# Mutating a minibinder against a phosphopantetheine-binding protein

The target was the phosphopantetheine-binding protein from *Isosphaera pallida*.

Target sequence: MTMRTTPPISGSAVADDLLSQVADEVRRAAKLPADRIMQPSSRLVEDLGIDSLDLVGVMLQVQDRFGVEIDDDDVVKLTTLEALTTYVAQRLPQV

Starting binder sequence: SNGLSKKENKKLQKKYRKKLLALEKAALAKGDGDIDEKAINEVFDDVRKHLSPRDARRIKRRINWLIALYKASEDKDPPAFFDALIRLVELFLQ

Computed backbone of the complex, before any changes:
């Protein structure tokens, strides 16, 4: 009897989906227009125009949606959509 | 919601707005972008006495993040920062 192994699920497809989900949450939480261009390199403050109180609200909504904890010391480092997405990916609950 | 009446919450909002505007004025008088973190934390320690334990933790997290973001910013803007703190008081005292 031979056991057929399946290839691992592509991390690229999962990463793209997560980036899209984080972008959706940022747009929703910060009330950005539907036609606002959001790229991995987009800076949350400088490019997307999110002020500091709104940014704090965005980060907390991301915590709630994805079930992750953002360390106080790390919040100042999460300056781009990609940085925020990577942070979430590293802290998603294990299956 | 903190279990206080609308009138009680508005009175507290006015009290804390006055304290925060005084701290803004002091920061602007110094002119170097520094904020008096100890005084800010003392104001919010008093605000937290009116909040549930859950909301006291939630507002503390937001204050810490706002201060961290301000300190990391290149172009310090005390009026915008204190406006954010006043809006935070209004969000939690209602």
């Amino acid at each position: 009897m031979t056991m057929r192994t399946t290839p691992p699920i592509s991390g690229s497809a999962v990463a793209d989906d997560l980036l899209s989900q984080v972008a959706d949450e940022v747009r929703r939480a910060a009330k950005l227009p539907a036609d606002r261009i959001m790229q991995p390199s987009s800076r949350l403050v400088e490019d997307l125009g999110i002020d500091s109180l709104d940014l704090v609200g965005v980060m907390l909504q991301v915590q709630d949606r994805f079930g992750v904890e953002i360390d106080d010391d790390d919040v100042v480092k999460l300056t781009t959509l990609e940085a925020l997405t990577t942070y979430v990916a590293q802290r998603l609950p294990q299956v | 919601s903190n279990g206080l009446s609308k009138k009680e919450n508005k009175k507290l909002q006015k009290k804390y707005r006055k304290k925060l505007l005084a701290l803004e004025k002091a920061a602007l008088a110094k002119g170097d972008g520094d904020i008096d973190e100890k005084a800010i934390n003392e104001v919010f320690d008093d605000v937290r006495k009116h909040l549930s334990p859950r909301d006291a933790r939630r507002i503390k997290r937001r204050i810490n993040w706002l201060i961290a973001l301000y300190k990391a910013s290149e172009d310090k803007d005390p009026p915008a920062f204190f406006d954010a703190l006043i809006r935070l008081v209004e969000l939690f005292l209602q």

All structures and binding outcomes here were predicted by computation, and none was measured.

## A84W

A84W, in the binder's fourth helix, made predicted affinity much lower. Alanine had only grazed the target's S52 and L53, while tryptophan rested against S52. The large ring was probably too bulky for this spot.

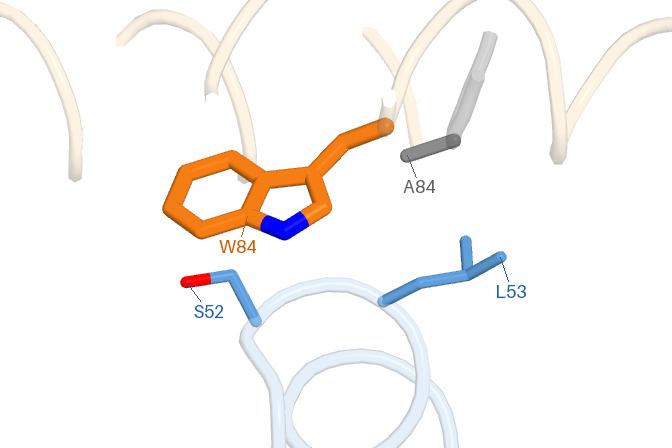
A84W beside target S52 and L53, with the old side chain gray, the new one orange and target residues blue. Only one of the repeated predictions is pictured each time, with dashes for its possible hydrogen bonds; the discussion ignores those that don't recur across predictions.

## L66A

Predicted affinity was also far lower with L66A, in the third helix. Leucine had packed against target S52, L53 and V56, but alanine scarcely reached the latter two, likely leaving a hydrophobic patch poorly covered.

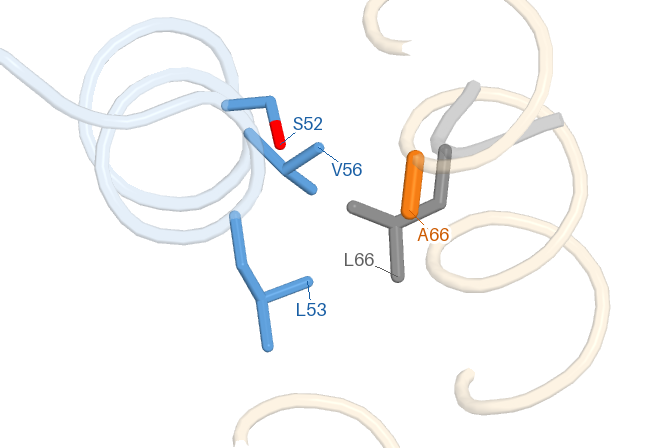
L66A with target S52, L53 and V56.

## R61E + L88I

Combining R61E in helix 3 with L88I in helix 4 gave much lower predicted affinity. Arginine had formed salt bridges with target E69 and D72 and hydrogen bonds to Q63 and the I70 backbone. Glutamate held no lasting contact, while isoleucine settled against target L53. Putting a negative charge near acidic residues was the likelier culprit, though neither mutation was tested alone.

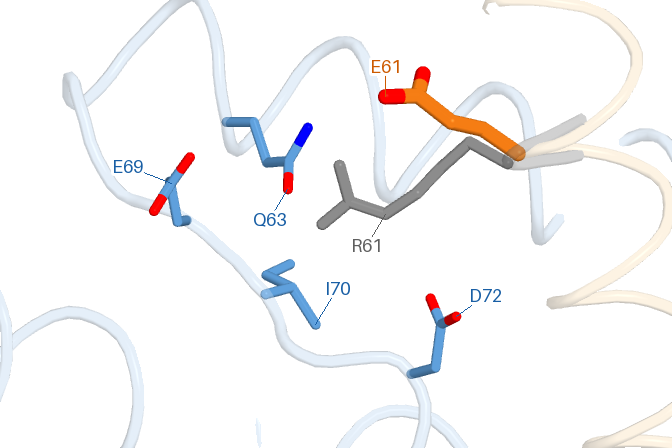
R61E with target Q63, E69, I70 and D72.

## A84S

With A84S, predicted affinity was higher, and this variant became the parent sequence. Serine brushed target L53, whereas alanine had brushed both S52 and L53. The contacts did not explain the gain, but the contrast with tryptophan suggested that a small side chain suited this position.

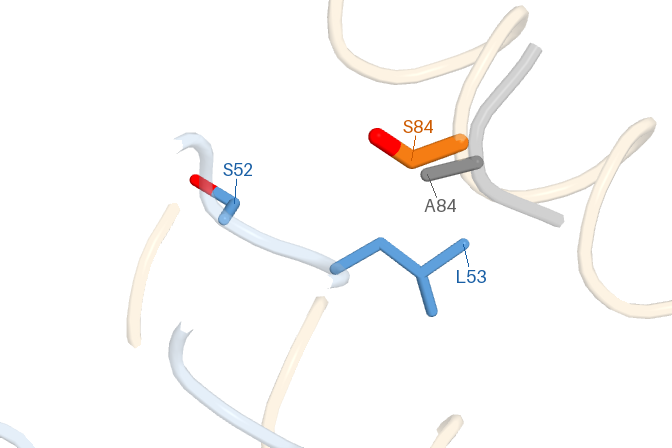
A84S next to target S52 and L53.

## R48M + F92Y

R48M in helix 2 and F92Y in helix 4 together moved predicted affinity higher, and both joined the parent sequence. Position 48 had no stable contact before or after, and the new tyrosine only just reached target L60.

Elsewhere, binder R58 gained packing against target L60 and a salt bridge to target D64, and binder N64 gained a hydrogen bond to target D72. Binder R61 lost its bond to target Q63. The benefit may have been indirect, and neither mutation could be credited alone.

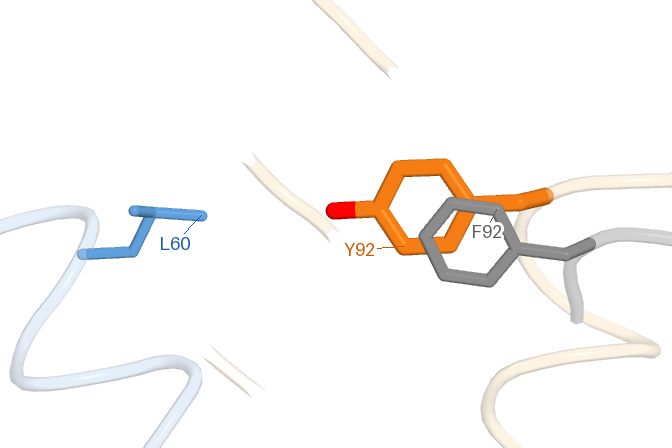
F92Y near target L60.

## N64Y

The helix 3 variant N64Y had far lower predicted affinity than its parent. Tyrosine still lay against target D72 but lacked asparagine's hydrogen bond, and binder R58 lost its hold on target L60 and D64. The bulky ring may have shifted how the helix sat.

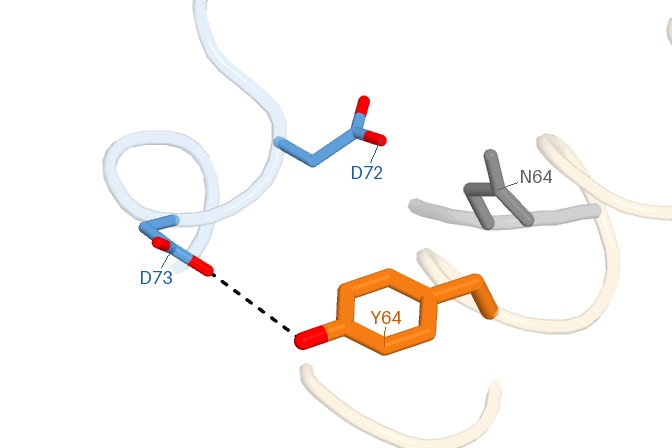
N64Y with target D72 and D73.

## L66V

L66V left predicted affinity much lower. Valine kept leucine's contact with target V56 but not with S52, and binder R58 and N64 lost contacts too. Together with L66A, this suggested that being hydrophobic was not enough and that leucine's reach mattered.

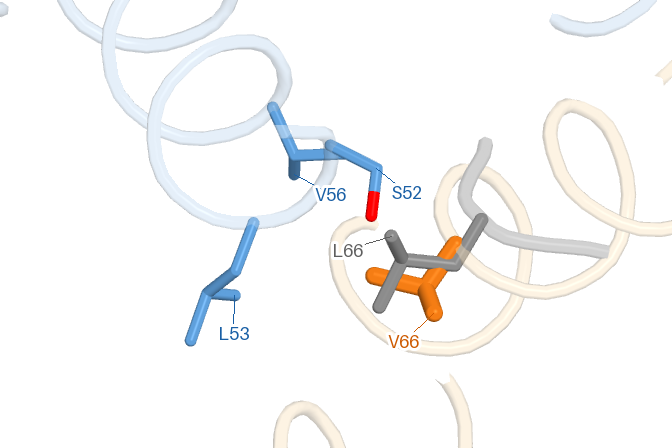
L66V beside target S52, L53 and V56.

## A68G + L88M

Predicted affinity dropped sharply with A68G + L88M. Alanine in helix 3 had skimmed target D72, V75 and V76, while glycine skimmed only V76. Methionine gave up leucine's packing against target L53. Either that loss or glycine's tendency to loosen helices could have been responsible.

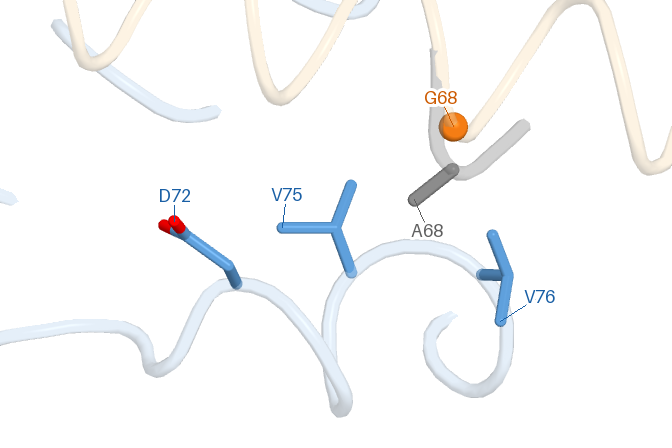
A68G with target D72, V75 and V76.

## W65K

W65K, in helix 3, sent predicted affinity far lower. Tryptophan had spread across target V56, M59, L60, Q63, I70, D72 and V75, hydrogen bonding to D72 and the I70 backbone. The lysine variant could not be placed reliably on the target. A flexible, charged chain was presumably a poor substitute for a broad ring on this largely hydrophobic surface.

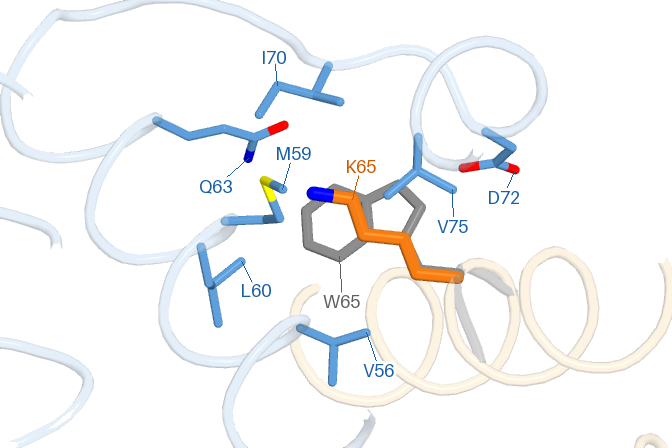
W65K laid onto the parent's pose, with target V56, M59, L60, Q63, I70, D72 and V75.

## N64H

For N64H, predicted affinity was lower. Histidine made only glancing contact with target D72, where asparagine had packed and hydrogen bonded, and binder W65 lost its bond to the target's I70 backbone. Again a ring seemed to fit poorly, though it cost less than tyrosine's had.

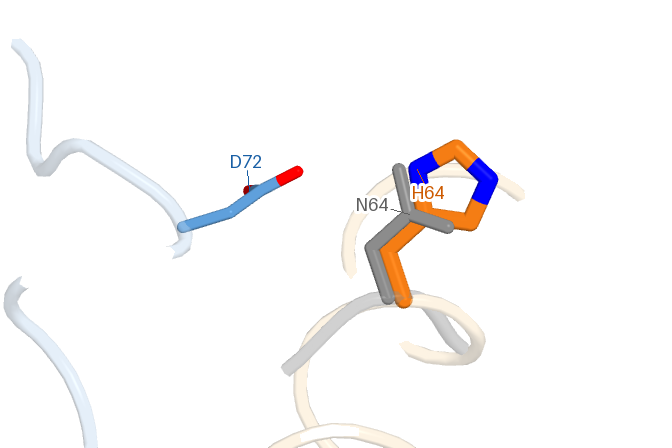
N64H beside target D72.

## R62H + A68G

The helix 3 pair R62H + A68G produced much lower predicted affinity. Arginine had lain across target V56 and L60, with binder A68 lightly touching the target farther along. No dependable bound arrangement emerged for the variant, so its contacts were unknown. A68G had now appeared in two losing pairs, but its own effect was not isolated.

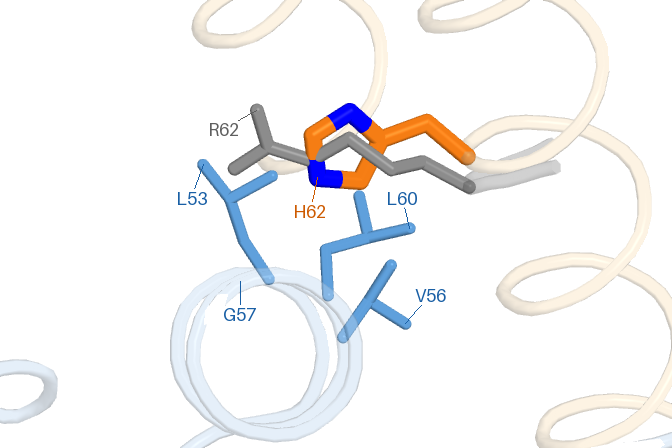
R62H with target L53, V56, G57 and L60.

## N64T

N64T left predicted affinity about the same, so the parent sequence kept asparagine. Threonine packed against target D72 without the hydrogen bond, and binder W65 again lost its bond to the target's I70 backbone. Those bonds therefore looked dispensable, making size or shape a better explanation for the tyrosine and histidine results.

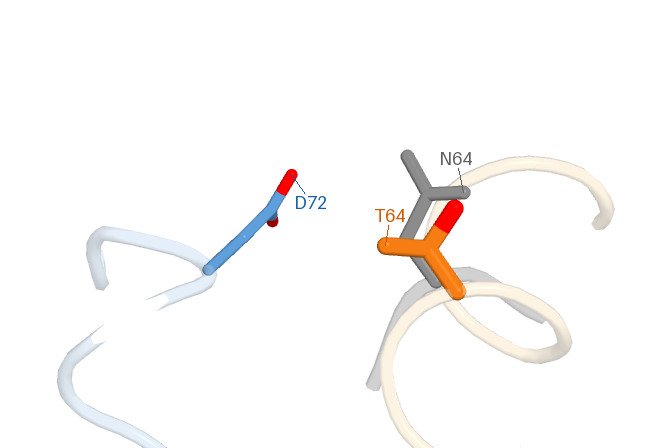
N64T next to target D72.

## W65E

Predicted affinity was far lower for W65E. As with lysine, the modelled complex was too uncertain to read contacts from. Glutamate removed the ring that had covered target V56, M59, L60 and their neighbours, and its charge probably sat badly near target D72.

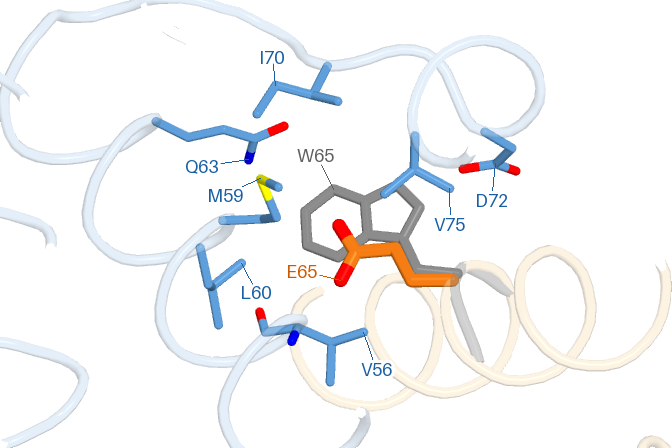
W65E overlaid on the parent's pose, with target V56, M59, L60, Q63, I70, D72 and V75.

## R62M

R62M gave higher predicted affinity and was carried into the parent sequence. Methionine packed against target V56 and L60, just as arginine had, so the contacts alone did not account for the gain. Plausibly, it offered these hydrophobic residues a similarly long, flexible chain without bringing a charge along.

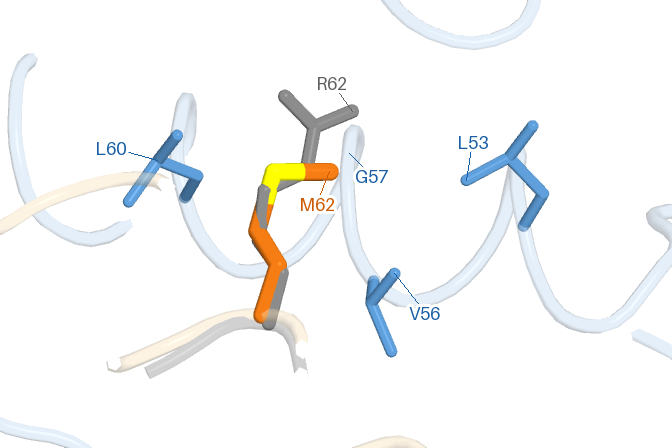
R62M among target L53, V56, G57 and L60.

## W65N

With W65N, predicted affinity fell far below the parent's. Of tryptophan's wide footprint, asparagine retained only the packing against target V56. Since a neutral replacement also fared badly, the common problem at this position was probably the loss of the large ring.

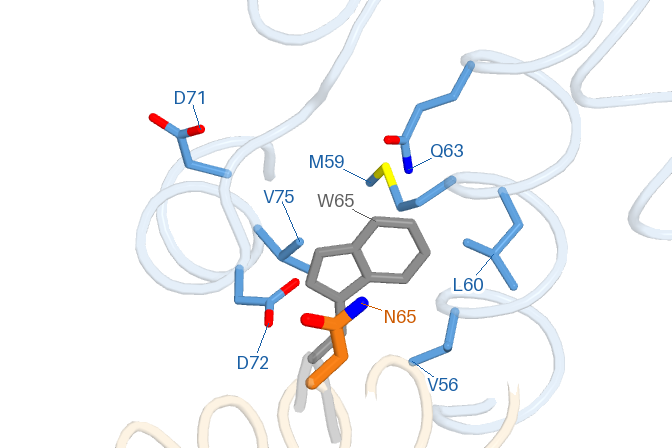
W65N with target V56, M59, L60, Q63, D71, D72 and V75.

## R58N

Predicted affinity was essentially unchanged by R58N in helix 3, and the mutation was not kept. Asparagine preserved the packing against target L60 but lost the salt bridge to target D64, suggesting that this charge pair added little.

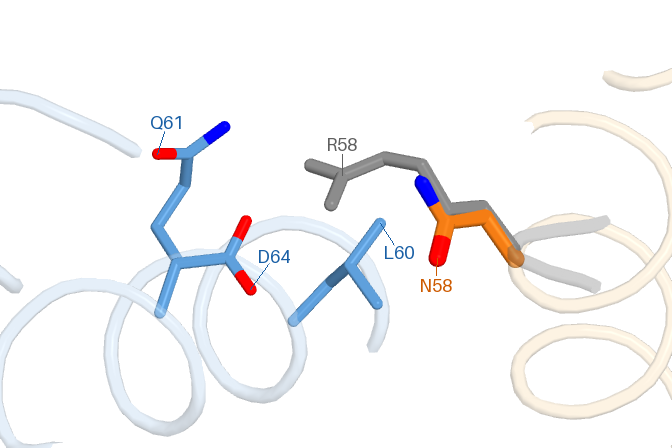
R58N near target L60, Q61 and D64.

## R48M + R62M + A84S + F92Y

The best design carried R48M + R62M + A84S + F92Y. Its predicted affinity was much higher than the starting binder's, and its interface was modelled with confidence.

Final binder sequence: SNGLSKKENKKLQKKYRKKLLALEKAALAKGDGDIDEKAINEVFDDVMKHLSPRDARRIKRMINWLIALYKASEDKDPPAFFDSLIRLVELYLQ

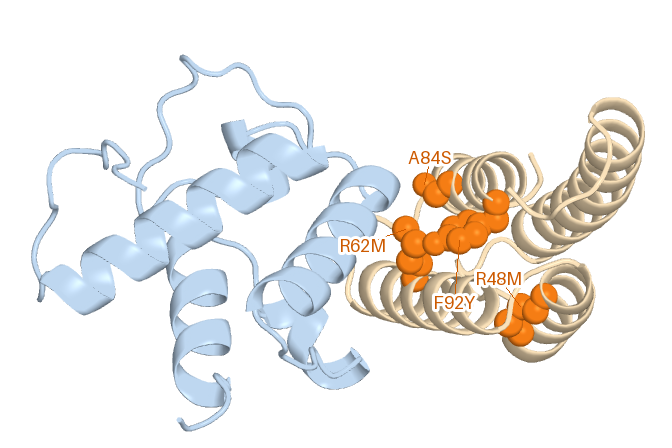
The final complex, with the target pale blue, the binder pale orange and side chains that differ from the start as orange spheres.

## What the predictions favored

The predictions favored a hydrophobic face on binder helix 3, centred on tryptophan at 65 over the target surface around V56, M59, L60, I70 and V75. Beside it, they preferred leucine at 66 to shorter side chains, and methionine to arginine at 62. Binder L69 and A72 extended this face toward target V76 but were never varied.

Around that core, binder R61 and R87 paired with target D72 and D51 respectively, and binder L88 covered target L53, though none was tested alone. Serine did best at binder position 84, compact asparagine or threonine suited 64, and 58 accepted arginine or asparagine. Binder M48 and Y92 were supported only as a pair.

The changes to avoid, by these predictions, were charged or small polar residues at 65, shorter side chains at 66, and bulky rings at 64 or 84. Glutamate at 61 and glycine at 68 also looked risky, although that evidence came only from double mutations.